# A nanobody against the Gallaecimonas beta-lactamase inhibitor

The starting nanobody sits against strands and loops of its target, the beta-lactamase inhibitor (BLIP) from Gallaecimonas, making mostly nonpolar contacts.

Target sequence: MKRWILPFALMAALAGCSKVTLENYDKLSVGMKKADVEALLGKADSCGDAVLKAQSCQWKSGDKTITVQFLGDTVAVYSRAGF

Starting nanobody, numbered sequentially rather than by an antibody scheme: EVQLVESGGGLVQPGGSLRLSCAASGRTSSLSAVGWFRQAPGQEREFVALIILSNGRTDYSDSAKGRFTISRDNAKNTVYLQMNSLKPEDTGVYFCAAVRLGSVITGYWGQGTQVTVSS

Here is the predicted structure of the unmutated complex.
Amino acid sequence: MKRWILPFALMAALAGCSKVTLENYDKLSVGMKKADVEALLGKADSCGDAVLKAQSCQWKSGDKTITVQFLGDTVAVYSRAGF
Amino acid sequence: EVQLVESGGGLVQPGGSLRLSCAASGRTSSLSAVGWFRQAPGQEREFVALIILSNGRTDYSDSAKGRFTISRDNAKNTVYLQMNSLKPEDTGVYFCAAVRLGSVITGYWGQGTQVTVSS
């Protein structure tokens, strides 16, 4: 009995190839430019309409969500769910 | 149910100064930012300045940088716009605006105060 790893572990690893990761979340900061957020996370999956220079955008991968709310073109608040 | 009331507008000569005030009342404790927009006749409202209430960070339009300063007095629930070196191009109605961040972003507008810079 010398084979210990099955293909199922490899398939699970492939499901996690998105940019929606804890590593990338930890690189976010208040004051970061929206363009730099998109360089880090890719284009947002959805954004709401801008209200008085405020806008909320989401990045999703499976059950994982990163939400960034911008004031002007800079990050004001960010959060994660499903990690 | 946030109410915003502007004051301090008026007539001033080019190169002069004005200080606008925005008094906020109602459910103000959860507001995320307060700012100023302006509108000249026949034009859309344009952004002037904002202040983030949690950390005091500010942002300005290109036309405001170096001339205008936004600030706040938490004890009075009041945000100020100090306008220096005023130009005829600064003429317009100045609106206070506030935003609440959250699952729904909510915006509030004041009624506006007239600023006229006339030679």

Target L52, in a loop, meets the nanobody's framework F37 and W109 and its CDR3 A97, while target K53 lies against F37 and F47. Target L71, on a strand, is covered by A33 of CDR1, I52 of CDR2 and L101 of CDR3. Hydrogen bonds join the nanobody's R57 to target T74 and its G102 backbone to target Q69.

All structures and binding effects here are computed and would need experiments to confirm them. Each variant is compared with the baseline, the best design up to that point.

## CDR3 and the loops beside it

A33L+V99I+G102Y is a far poorer predicted binder. The original residues touch target L71, A54 and Q69 respectively, and the variant cannot be placed reliably. All three substitutions add bulk, so crowding is plausible, but none can be singled out.

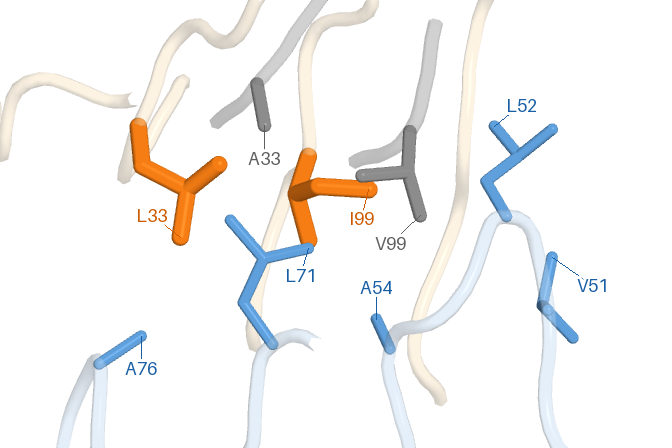
V99I and A33L near target L52, A54 and L71, with old side chains gray, new ones orange and target residues blue. Only one of the repeated predictions is pictured each time, with dashes for its possible hydrogen bonds; a bond that most other predictions lack is treated as absent in the text.

With A98W in CDR3, predicted affinity falls. The alanine only grazes target L52, and the tryptophan variant has no dependable binding mode. The large ring may disturb the base of the loop.

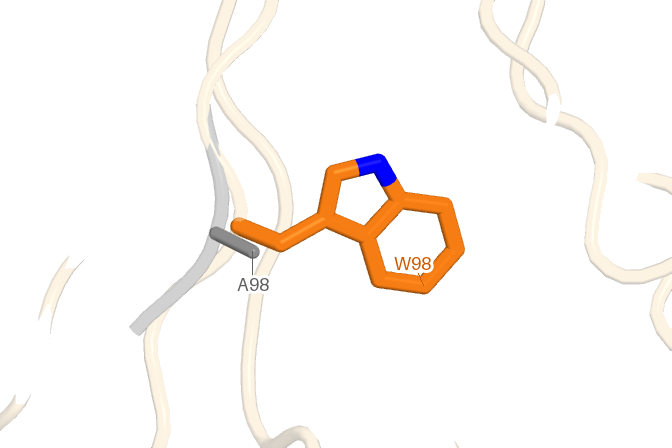
A98W, with no target residue close enough to be drawn.

I105V, also in CDR3, has a negative predicted effect. The isoleucine spans target V51, A54, Q55 and S56, and with valine the placement becomes uncertain. Being one carbon shorter, valine probably covers this patch less well.

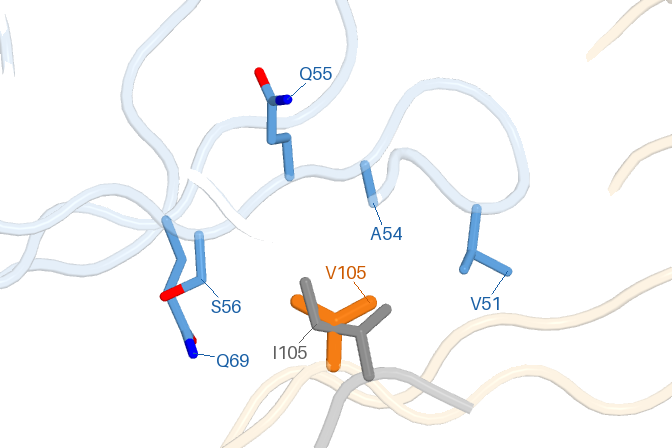
I105V beside target V51, A54, Q55 and S56.

R57K+G102A+T106V is inferior by the score. It changes both hydrogen-bonding residues, along with a CDR3 threonine that brushes target V51. No convincing complex emerges, so whether either bond survives is unknown.

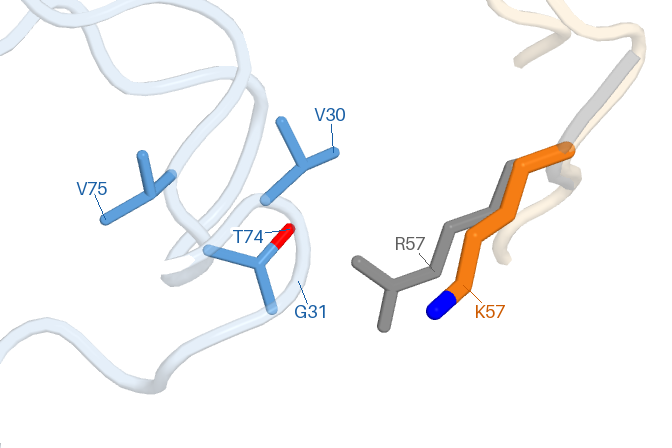
R57K near target G31 and T74, with the variant laid onto the earlier pose.

I105K is predicted to destabilize the complex severely. A charged, flexible chain replaces the branched hydrocarbon lying on target V51 and A54, and the model finds no settled fit. This patch probably offers little to compensate for burying a charge.

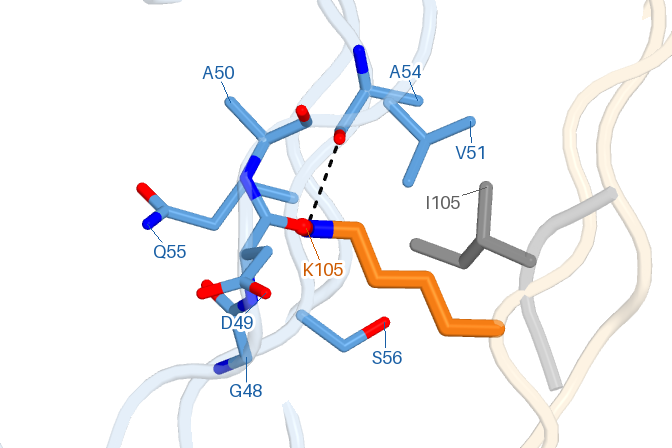
I105K near target V51, A54, Q55 and S56.

## Around target L52, K53 and L71

Predicted affinity drops with L50G in CDR2. The leucine only skims target K53 and G72, so the uncertain docking that follows is hard to explain from contacts. Glycine may loosen the nanobody's own strand.

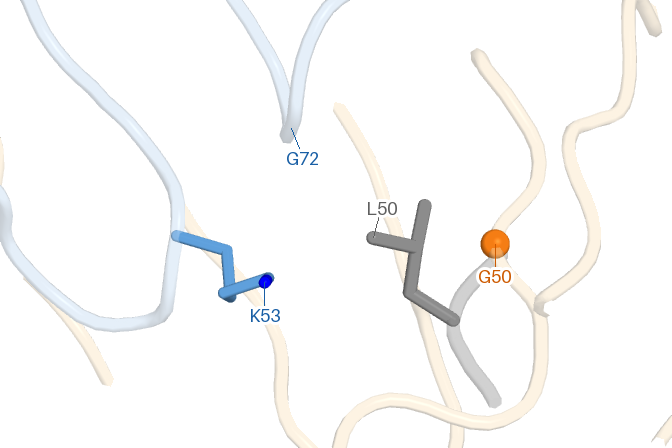
L50G near target K53 and G72.

L50R+I105L+Y108V has a strongly negative predicted effect and no trustworthy pose. It puts a positive charge near target K53, reshapes the side chain on target V51 and A54, and removes a CDR3 ring at the fringe of target L52. Any of these could contribute.

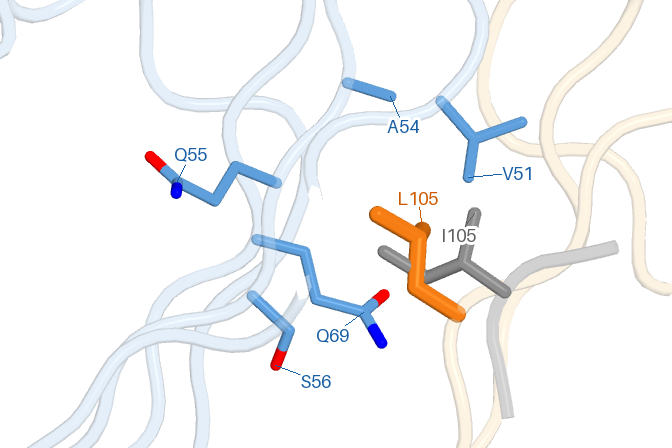
I105L beside target V51, A54, Q55 and S56.

I105A makes a poorer predicted binder. Its orientation is unresolved, but a methyl group can hardly span target V51 through S56 as isoleucine does. Like valine, alanine fares less badly than lysine, suggesting that lost bulk costs less here than added charge.

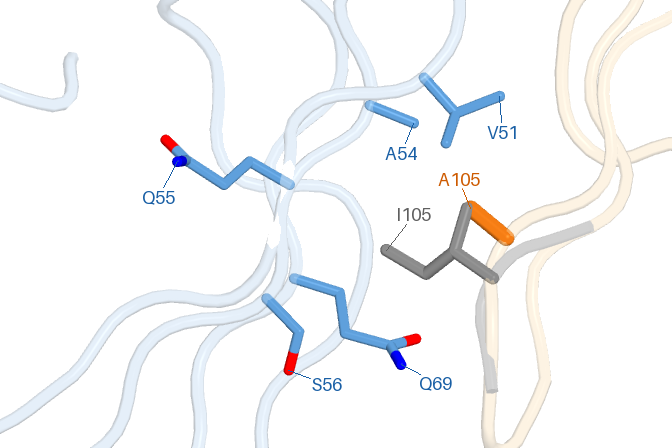
I105A facing target V51, A54, Q55 and S56.

V99S lowers predicted affinity sharply. This CDR3 valine rests on target A54, and the serine variant has no reliable placement. A small hydroxyl side chain is probably a poor match for this nonpolar surface.

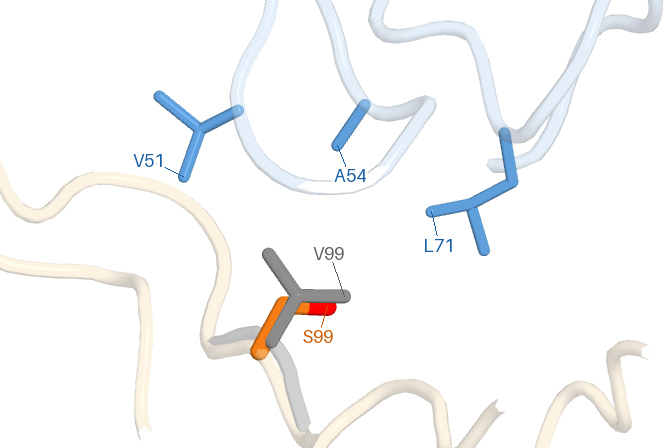
V99S near target V51, A54 and L71, with the variant superposed on the earlier pose.

A33P is far inferior by the score. The alanine sits against target L71, and with proline the complex is poorly defined. Proline removes a backbone NH and restricts the chain, which may distort the end of CDR1.

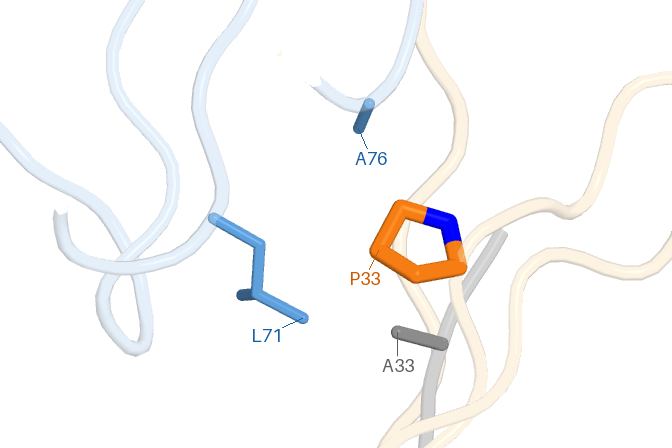
A33P next to target L71 and A76.

I52T is predicted to stabilize the complex and becomes the baseline. Threonine keeps the isoleucine's contact with target L71, while nanobody F37 loses its contact with target K53. The smaller branched side chain may fit more comfortably, though the contacts alone do not explain the gain.

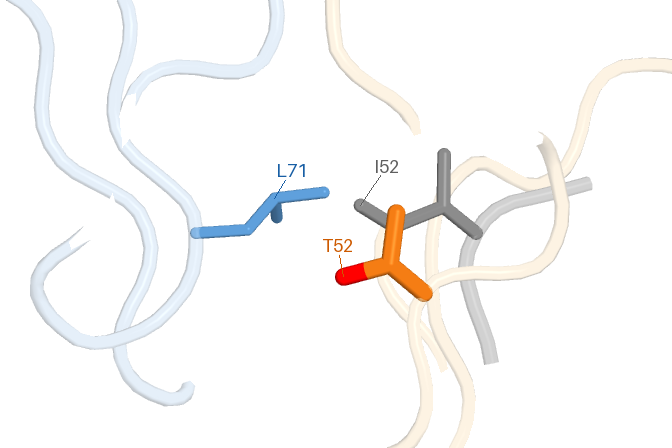
I52T against target L71.

Adding A97V raises predicted affinity, and it too is carried forward. Both alanine and valine touch target L52, and the two extra methyl groups plausibly fill the space beside that leucine better. Nanobody V99, meanwhile, gives up its contact with target A54.

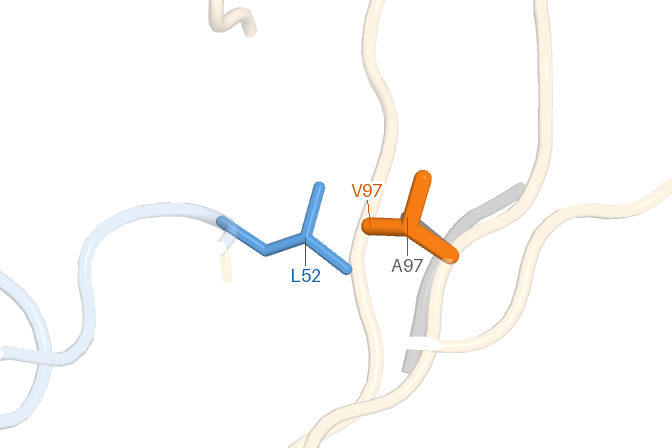
A97V against target L52.

## The CDR2 edge and the flanks of CDR3

R57D+T106G+Y108F is a much poorer predicted binder, with no clear binding mode. It replaces the arginine bonded to target T74 and alters light contacts with target V51 and L52. Aspartate adds negative charge where nanobody D59 already approaches target D73, but glycine could also loosen CDR3.

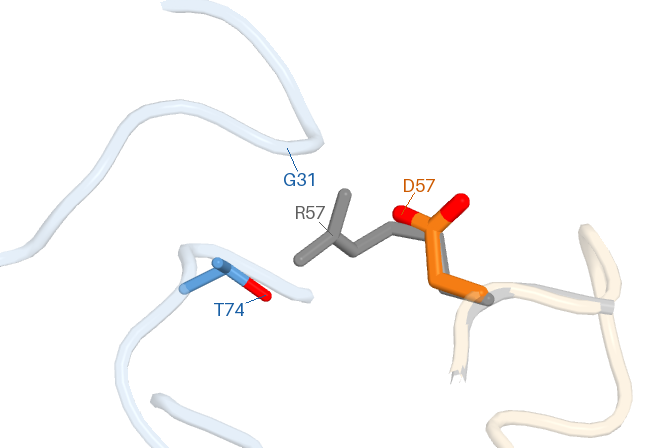
R57D near target G31 and T74, with the variant overlaid on the earlier pose.

The predicted effect of S32G+R57G+V99I is negative. Position 32 in CDR1 still just reaches target L71, while G57 has no steady contact and loses the bond to target T74. I99 extends the valine's contact with target L52 to include A54 and L71. Broader packing is evidently not enough in this combination, perhaps because two new glycines make the loops more mobile.

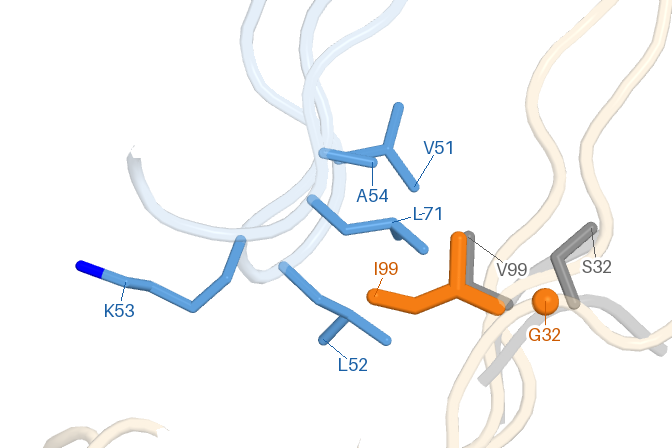
V99I and S32G near target L52, A54 and L71.

Predicted affinity falls steeply with L50D+L101F+Y108F, and the pose becomes doubtful. In this baseline both leucines lie against target L71, while Y108 grazes target L52. A carboxylate or a larger ring beside L71 could be responsible, but the substitutions cannot be separated.

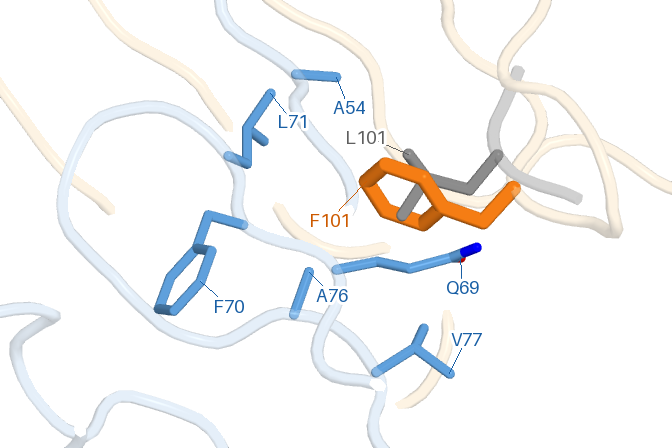
L101F near target Q69, L71 and A76.

R57T leaves predicted affinity about unchanged and is not adopted. The arginine's hydrogen bond and packing with target T74 give way to a glancing contact. That bond therefore seems dispensable, and its loss alone is unlikely to explain the earlier declines involving position 57.

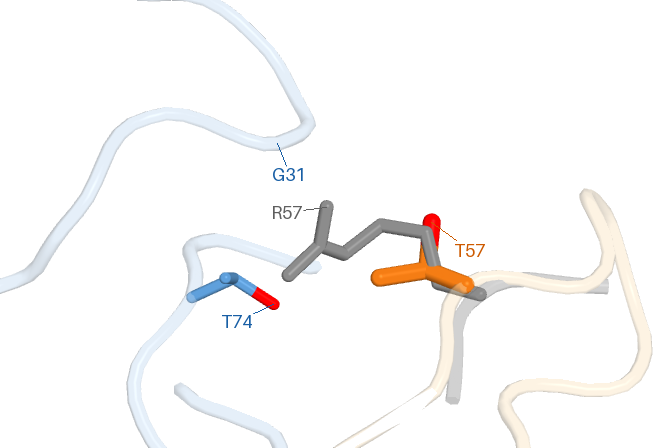
R57T near target G31 and T74.

G102Y+I105Q+T106Q is predicted to destabilize the complex greatly, leaving no credible placement. A large ring replaces the glycine bonded to target Q69, a polar amide replaces the isoleucine on target V51, A54 and Q55, and the neighboring threonine becomes a longer residue. The result fits the earlier sensitivity of position 105 without isolating it.

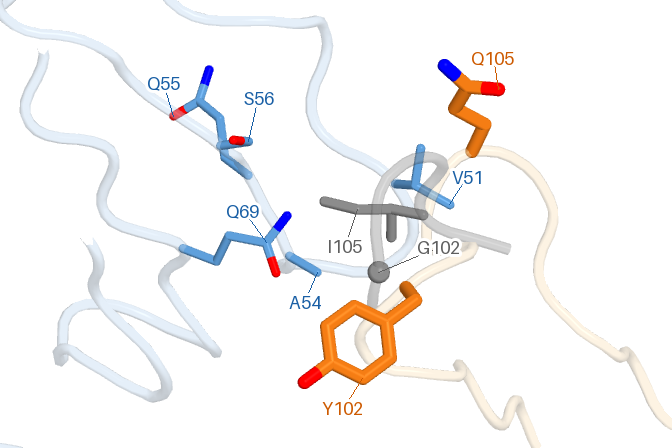
I105Q and G102Y near target V51, A54 and Q69, with the variant laid onto the earlier pose.

S32N+V34M+R57T is superior by the score and becomes the baseline. N32, like the serine, only brushes target L71, position 34 has no steady target contact before or after, and T57 just reaches target T74. Nanobody V99 gains a contact with target L71. Since R57T alone is neutral, the CDR1 substitutions probably contribute, perhaps by adjusting how the loops sit.

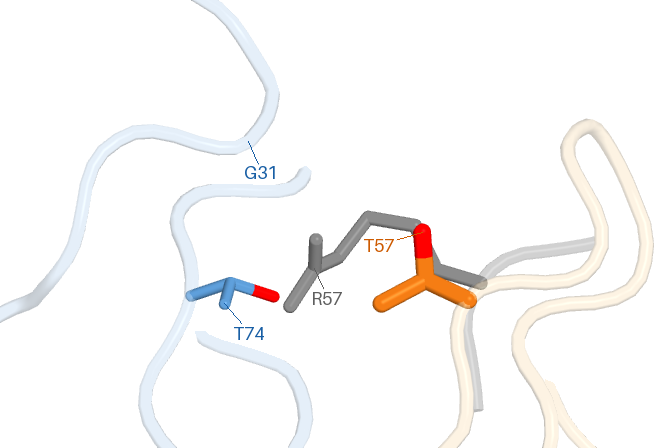
R57T beside target G31 and T74.

## The interface as a whole

The best design carries S32N+V34M+I52T+R57T+A97V. It is a far better predicted binder than the start, with a confidently modelled interface.

Final sequence: EVQLVESGGGLVQPGGSLRLSCAASGRTSSLNAMGWFRQAPGQEREFVALITLSNGTTDYSDSAKGRFTISRDNAKNTVYLQMNSLKPEDTGVYFCVAVRLGSVITGYWGQGTQVTVSS

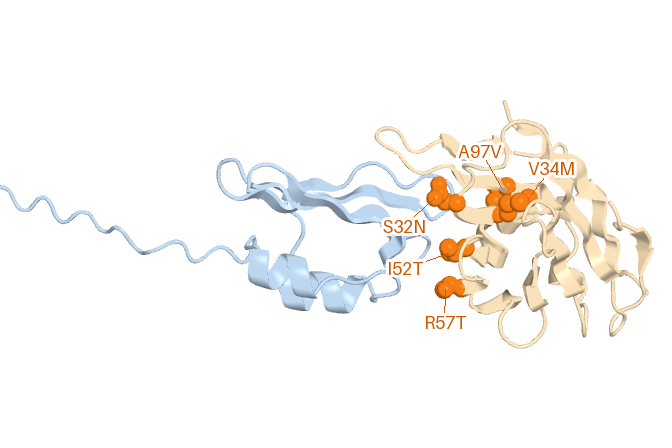
The final complex, with the target pale blue, the nanobody pale orange and side chains that differ from the start as orange spheres.

The predictions favor close, largely nonpolar packing around two target leucines. Target L52 is held by nanobody F37, V97, V99 and W109, and target L71 by A33, L50, T52, V99 and L101. Modest size adjustments are favored here: valine over alanine at nanobody position 97, and threonine over isoleucine at 52. Nanobody F47 covers target K53.

In CDR3, the predictions favor a branched hydrophobic residue at 99 and isoleucine at 105, against target V51, A54 and Q55. G102 keeps its backbone bond to target Q69 and is prudently retained, although it is never changed alone. Position 57 needs no arginine, and the like-charge pairing of nanobody D59 with target D73 remains untested.

The changes to avoid in the nanobody are shorter or charged side chains at 105, serine at 99, proline at 33, glycine at 50 and tryptophan at 98. Combinations that put charge at 50 or aromatic rings at 101 or 102 also fare badly in the predictions, though their individual roles are unresolved.